Engineer: A tryptophan on a helix stands out at this site, alongside short strands and acidic loops. The target is a DUF222 domain-containing protein from Pseudonocardiaceae, possibly just one domain of it.

Target sequence: MTTMTTPPDAVPTDTTIAELAAALRRDAAGFLPAMAAVELLIAHRHWLSRGPFRRGCVCWLPDDDEGPAVATIDWAATVALLNAKIPGEPVGDTDSERGVLAVAASIAAGHPCDLGSALLACDTTNVGRIADAVRTAGGAR

Starting minibinder: SVDKKKLQKVAYETKIRLRALLALLGGRDISLAELYDMVRDVFLAEARKEGLDVEDPEVKEAFEMVFKMAIRMLKVEKRRN

This is the structural model for those sequences.
């Protein structure tokens, strides 16, 4: 693991989940797969509160005279986070949580995902959220 | 007419690649002209992958929006220095 410095576009530490969600929605607006992935993570409520994800996988663009703040998920960094082997990390994420994130990255950016394993790890509620994301990404209702 | 789903994909993916490139440059002082060339090169590469007509006014408008976003990203990078 390389030494990590806070990137200049890191999400401010005092940014609420609601503020982050709004900024992510602004970024994804108009591109159905990105919207689907963002809404999946918002509904799931796990990854947007996780420090390693916010610091390593989310790029923050503060509000300025051109517009309100925007947040973008770096899906390649997200996959790198999922693939990191950090046994005994103080913050252990479950197979279900990792599955939801993997599905989001697959929808938004085409990264390979073992969908069967992800669904098997999820409870009925999260299976439903994944199904909603699939419908949204394809423009189905 | 332009395929709006593909155009929005191009805009989204271009923004992601630009953030990665600007982070890699690590606060190097790049001019607005250099930024424009960078954004144009990345945007055109993505647009060609999707078969978009780069002369279409909607495609040009999307490019301008992405370039405005890149300017905001550069401002953030410069504040580090």

What kind of evidence do we have?

Analyst: The structures are computed, and each outcome reflects a model's judgment of the interface rather than a measurement. The binder faces the target with its first and third helices. Each mutant is made from the best design so far, the incumbent, and compared with it.

Engineer: Take Lys75 to Glu with Arg80 to Asn. Lys75, in the third helix, grazes target Asp64 and Asp65, while Arg80, in the tail, rests on target Pro8.

Analyst: The mutant comes out behind in the prediction, with no reliable placement on the target. Glutamate beside aspartates may be repelled, but either change could be responsible.

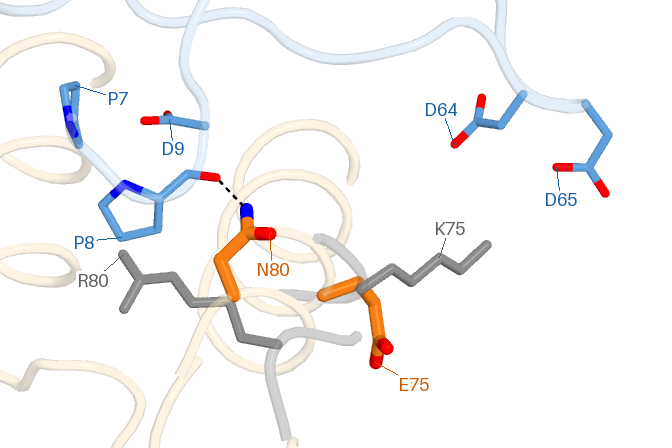
Lys75 to Glu and Arg80 to Asn near target Pro8, Asp64 and Asp65, with old side chains gray, new ones orange and target residues blue. Each close-up shows one of several predicted models, with close polar atoms joined by dashes; a bond that most other predictions lack is treated as absent in the text.

Engineer: What about Ala45 to Glu, in the second helix, with no lasting target contact?

Analyst: The prediction is about level. Glu45 also stays clear of the target, which probably explains it.

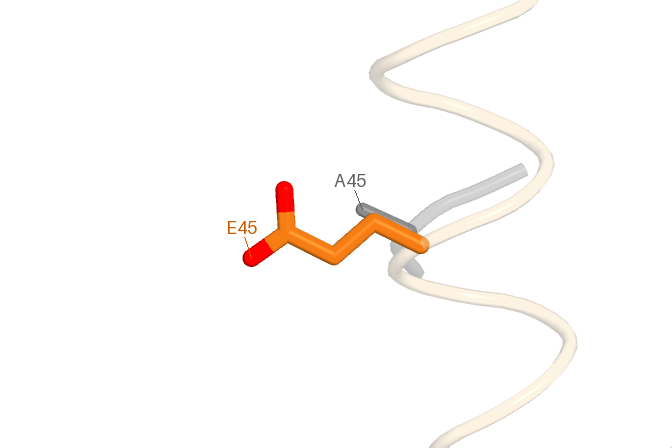
Ala45 to Glu, with no target residue close enough to draw.

Engineer: And Tyr12 to His? This first-helix tyrosine lies against target Phe31 and Ala34 and hydrogen-bonds to Trp75.

Analyst: It performs much the same in silico. His12 packs against target Trp75 and hydrogen-bonds to the Ile73 backbone, while nearby contacts rearrange. Another polar ring seems able to substitute, but Tyr12 stays.

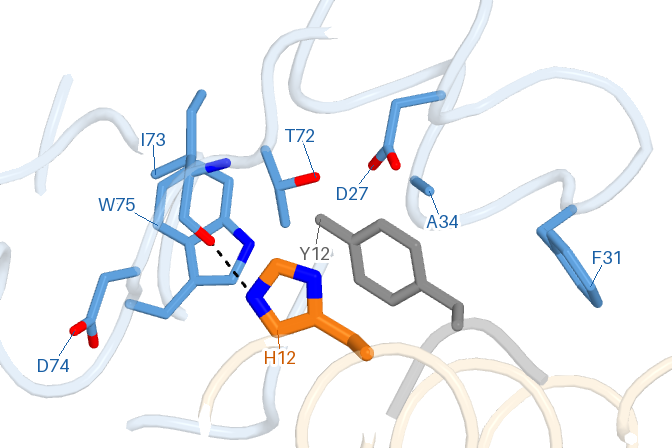
Tyr12 to His among target Phe31, Ala34, Ile73 and Trp75.

Engineer: Arg79, late in the third helix, only brushes target Pro62. Suppose it becomes His?

Analyst: The modelled interface holds steady. His79 has no consistent contact, so that light touch appears dispensable.

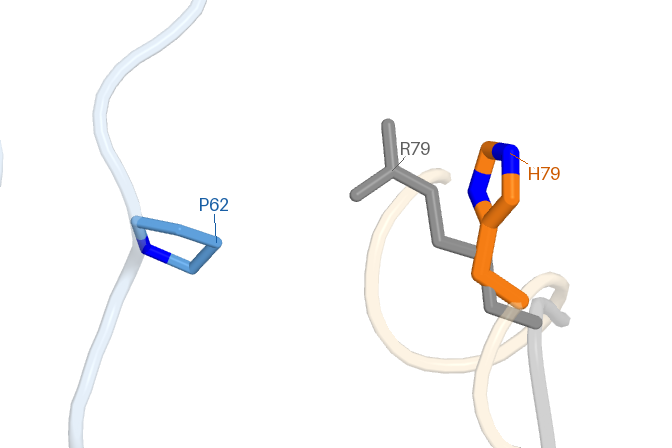
Arg79 to His near target Pro62.

Engineer: How about Tyr12 to Leu with Arg80 to Ala? The old residues meet target Phe31, Ala34 and Trp75, and Pro8, respectively.

Analyst: This pair is predicted to impair binding, and no dependable pose emerges. Leucine lacks the ring and side-chain hydrogen bonding that tyrosine and histidine share, though shortening Arg80 could also matter.

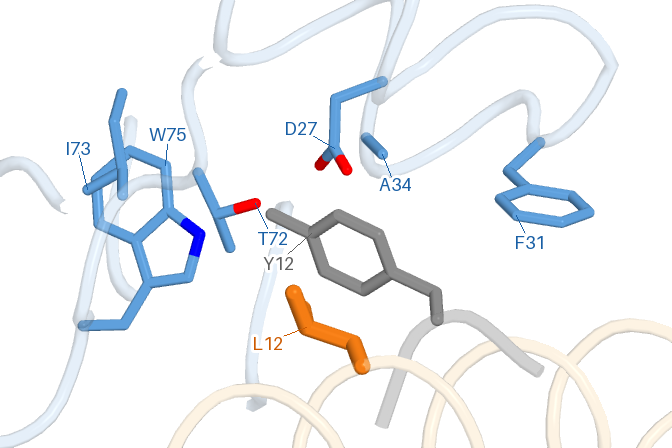
Tyr12 to Leu near target Phe31, Ala34 and Trp75.

Engineer: Lys5, early in the first helix, just reaches target Leu32. What does Lys5 to Gln do?

Analyst: It comes out far ahead in the prediction and becomes the incumbent. Gln5 lies against target Leu32 and hydrogen-bonds to the backbone of Gly30 and Leu32. An amide can both donate and accept hydrogen bonds, which likely suits this exposed backbone. Elsewhere, binder Arg19 gains a hydrogen bond to the target's Trp60 backbone.

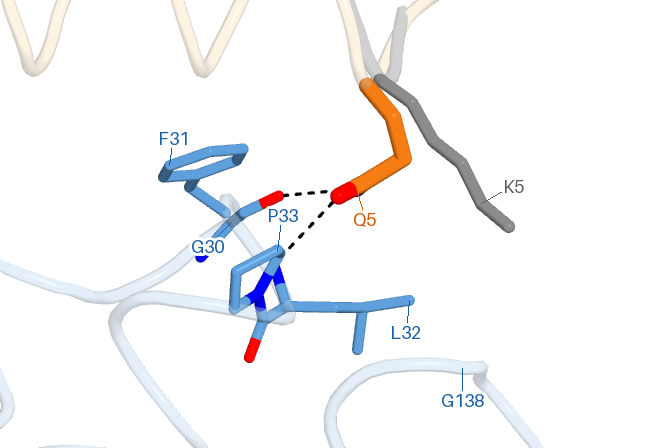
Lys5 to Gln beside target Gly30, Phe31 and Leu32.

Engineer: Now Val76 to Arg, where the third helix sits on target Pro62?

Analyst: By the model, it is about as likely to bind. Arg76 keeps that contact, reaches target Leu61 and forms a salt bridge with Asp9, but binder Met69 loses Leu61. Gain and loss may cancel.

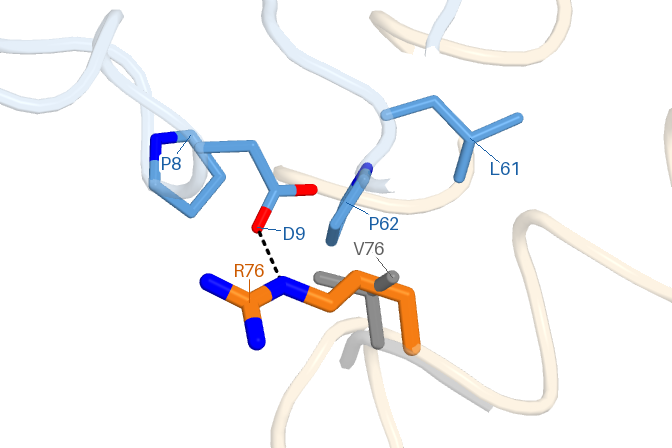
Val76 to Arg near target Asp9, Leu61 and Pro62.

Engineer: Met73, in the same helix, skims target Leu61 in the incumbent. What about Met73 to Tyr?

Analyst: It draws roughly even in silico. The ring settles onto target Leu61, but binder Lys15 loses Asp27 and binder Arg19 loses Cys59, perhaps offsetting the closer packing.

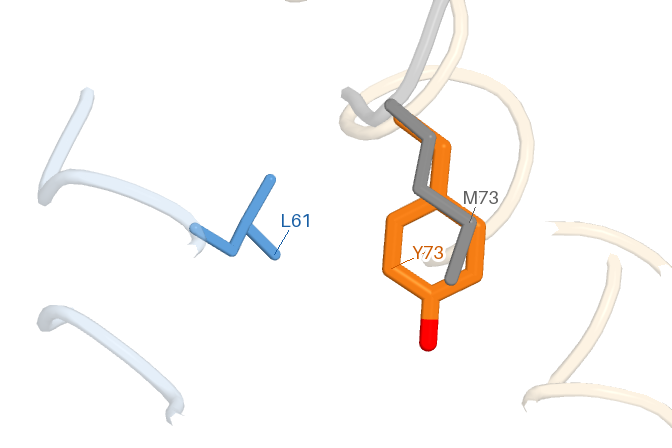
Met73 to Tyr beside target Leu61.

Engineer: And Glu13 to Val, a first-helix position without a regular target partner?

Analyst: Predicted binding is essentially unchanged. Valine finds no partner either, so the position seems to contribute little.

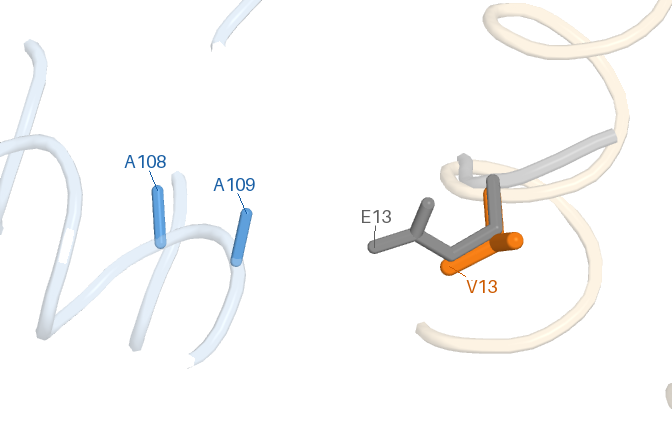
Glu13 to Val near target Ala108 and Ala109.

Engineer: Consider Gln5 to Phe with Tyr12 to Ile. Gln5 hydrogen-bonds to target Gly30 and Leu32, and Tyr12 to Trp75 while packing against Phe31 and Ala34.

Analyst: The modelled interface deteriorates sharply. The binder shifts, leaving Phe5 on target Pro33 and Ile12 on Trp75. Neither side chain can hydrogen-bond, which plausibly loosens the first helix, though their effects cannot be separated.

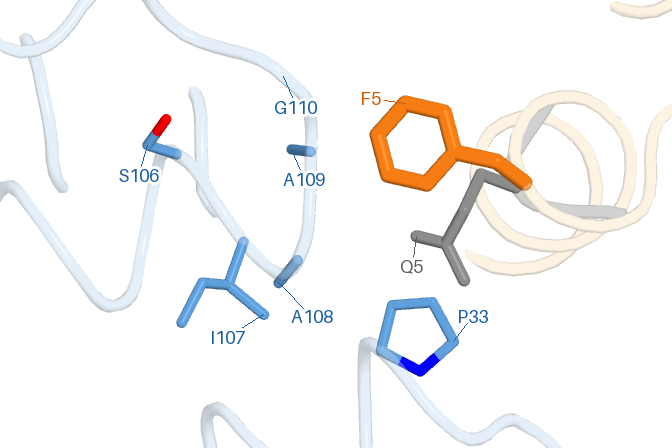
Gln5 to Phe near target Pro33 and Ala108, with the old binder overlaid on the new pose.

Engineer: What of Lys9 to Glu with Arg80 to Glu? Lys9, in the first helix, leans on target Phe31, and Arg80 on Pro8.

Analyst: The mutant underperforms heavily in silico. Both glutamates keep those partners, so the contacts don't explain it. Reversing positive charges against an acidic target may be the cost.

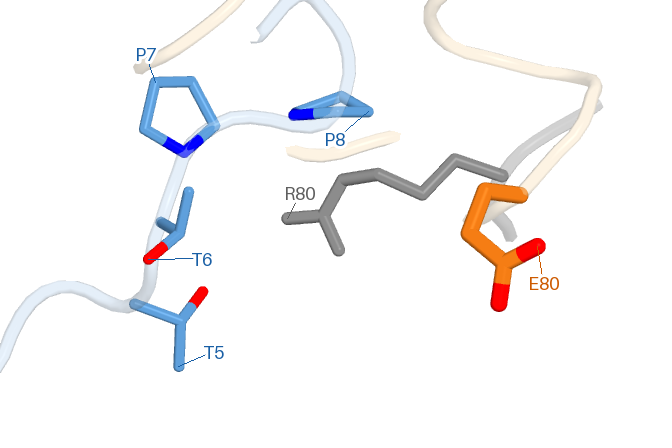
Arg80 to Glu beside target Pro7 and Pro8.

Engineer: Lys15, in the first helix, forms a salt bridge with target Asp27 and hydrogen-bonds to its backbone. How does Lys15 to Asp fare?

Analyst: It is less likely to bind, by the model. The binder adopts another pose, with Asp15 only grazing target Phe31 and Ala108. Losing the positive partner for Asp27 is the probable cause, perhaps compounded by repulsion.

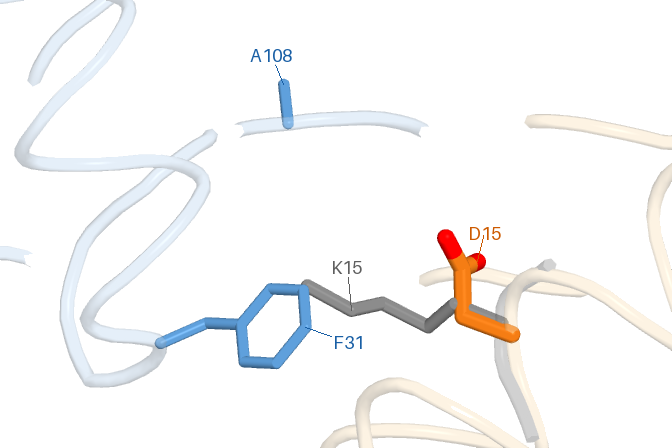
Lys15 to Asp near target Phe31 and Ala108, with the old binder overlaid on the new pose.

Engineer: And Arg19 to Lys, a turn further along? The arginine lies on target Cys59 and Leu61 and hydrogen-bonds to the Trp60 backbone.

Analyst: The change is predicted to impair binding. Lys19 keeps target Cys59 and pairs with Asp9, but gives up Leu61 and Trp60. Arginine's broad, flat tip seems to fit this strand in a way that charge alone cannot replace.

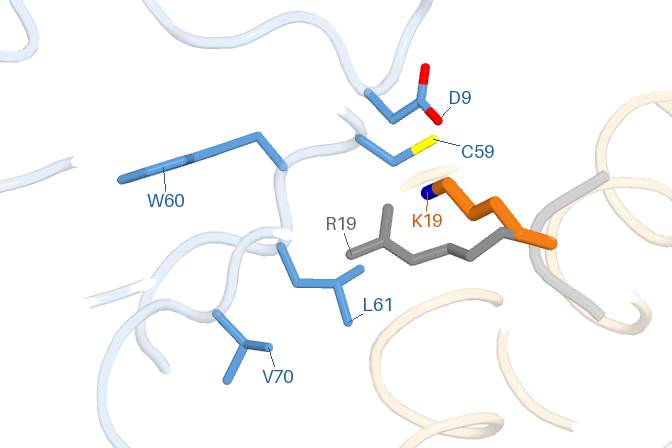
Arg19 to Lys near target Asp9, Cys59, Trp60 and Leu61.

Engineer: Take Arg72 to Met with Glu77 to Leu, both in the third helix. Arg72 lies along target Leu61 and the adjoining loop, pairing with Asp64 and hydrogen-bonding to the backbone of Pro62, Gly67 and Pro68. Glu77 has no steady partner.

Analyst: This one falls far behind in the prediction, without a credible pose. Methionine can supply neither the charge nor those hydrogen bonds, making it the likelier cause, though Leu77 may contribute.

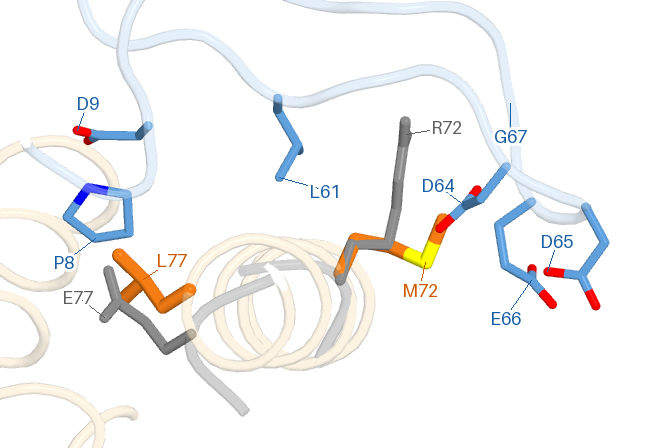
Arg72 to Met and Glu77 to Leu near target Asp9, Leu61 and Asp64, with the mutant overlaid on the earlier pose.

Engineer: What about Gln8 to Ala with Ala23 to Lys, both in the first helix? Gln8 touches target Gly30 and Phe31, while Ala23 has no lasting contact.

Analyst: The modelled interface improves, and this mutant becomes the incumbent, retaining Gln5. Ala8 still meets target Phe31, and Lys23 forms a salt bridge with Asp9. Reaching that aspartate from a previously idle position may help, but the gain belongs to the pair.

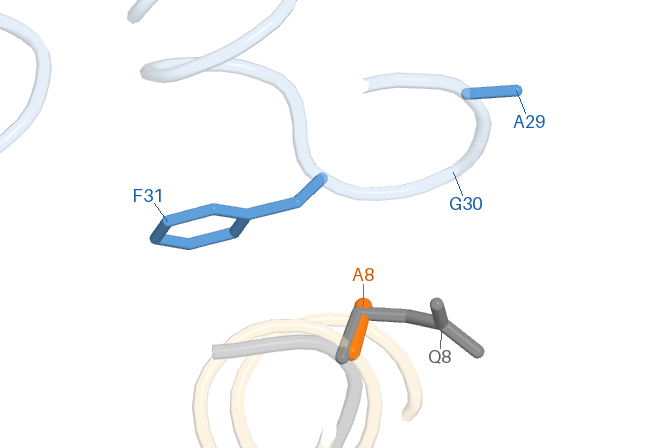
Gln8 to Ala beside target Gly30 and Phe31.

Engineer: And Ala33 to Glu, in the second helix and away from the target?

Analyst: The prediction hardly moves. Glu33 makes no steady contact, so negative charge seems tolerated this far out.

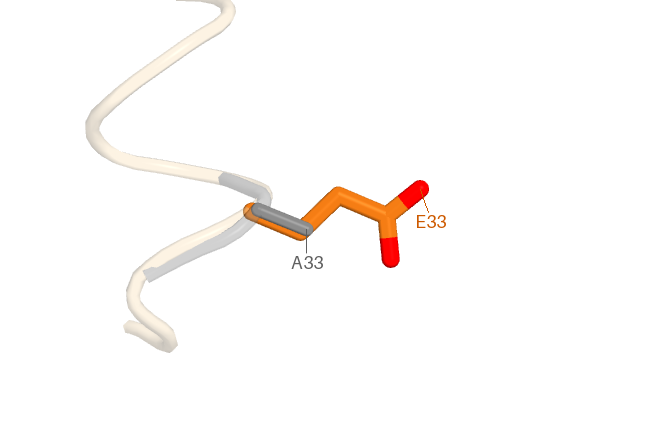
Ala33 to Glu, with no target residue close enough to draw.

Engineer: Suppose Lys9 to Arg comes with Ile16 to Val. These first-helix residues rest on target Phe31 and Thr72, respectively.

Analyst: The mutant underperforms in silico. Arg9 keeps target Phe31, whereas the shorter Val16 loses Thr72. That gap may be the reason, although neither change is tested alone.

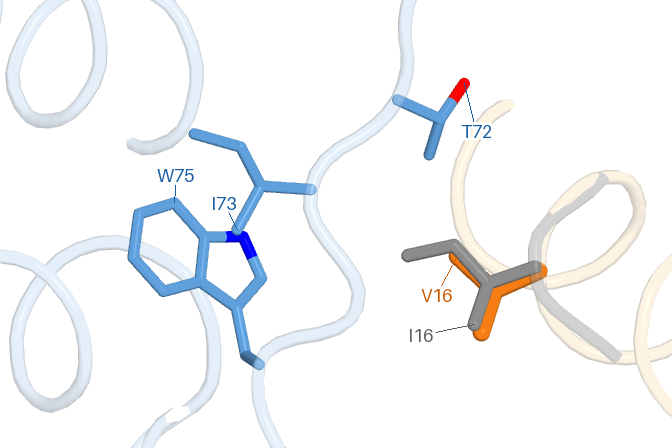
Ile16 to Val near target Thr72, Ile73 and Trp75.

Engineer: How about Lys15 to Phe, at the salt bridge and backbone hydrogen bond to target Asp27?

Analyst: It comes out behind in the prediction. Phe15 packs against target Asp27, Val70 and Thr72 without those polar bonds, and binder Met69 and Met73 slip off Leu61. Together with the aspartate mutant, this suggests the position prefers a positive hydrogen-bond donor.

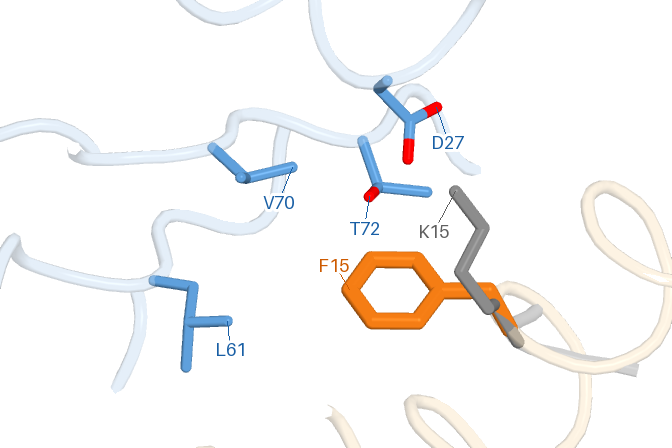
Lys15 to Phe among target Asp27, Val70 and Thr72.

Engineer: And Arg72 to Glu with Val76 to Glu? Arg72 holds the target loop around Asp64, and Val76 now touches target Pro8, Asp9 and Pro62.

Analyst: By the model, it is far less likely to bind, and no trustworthy pose appears. Both glutamates would face aspartates, and the arginine's hydrogen bonds would be gone. Either change could do the damage.

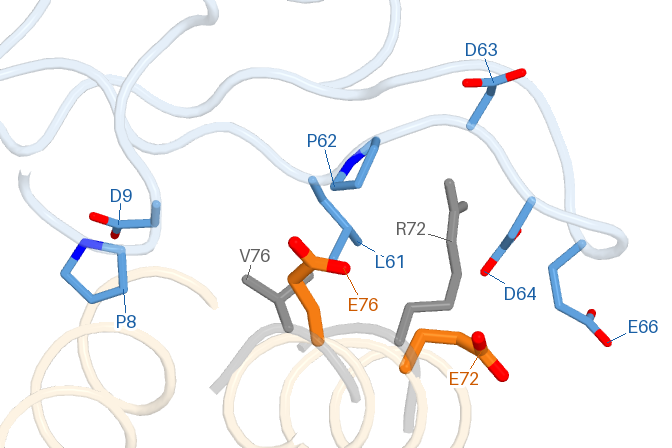
Arg72 to Glu and Val76 to Glu near target Asp9, Pro62 and Asp64.

Engineer: Which design is best overall?

Analyst: The one carrying Lys5 to Gln, Gln8 to Ala and Ala23 to Lys. It comes out far ahead of the start in the prediction, with a confidently modelled interface.

Its sequence: SVDKQKLAKVAYETKIRLRALLKLLGGRDISLAELYDMVRDVFLAEARKEGLDVEDPEVKEAFEMVFKMAIRMLKVEKRRN

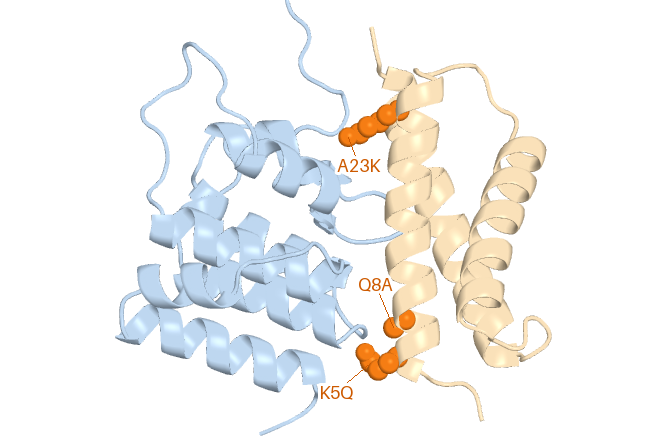
The final complex, with the target pale blue, the binder pale orange and side chains that differ from the start as orange spheres.

Engineer: So what does this target want from a binder?

Analyst: On the first helix, the predictions favor Gln5 for the target backbone at Gly30 and Leu32, a polar ring at position 12 for Trp75, Lys15 for Asp27, and Arg19 along the Cys59 strand. With evidence only from paired changes, they also favor binder Ala8 with Lys23, and keeping Lys9, Ile16 and Arg80.

On the third helix, they favor Arg72 for the target's Asp64 loop, again judging from pairs. Binder Met69, Met73 and Val76 cover target Leu61 and Pro62, and larger side chains at 73 or 76 bring no predicted gain. Binder positions 13, 33, 45 and 79 tolerate the changes tried.

The predictions argue against adding acids opposite the target's aspartates and against replacing hydrogen-bonding side chains at the interface with purely hydrophobic ones. A new salt bridge appears to offer little when it displaces existing contacts.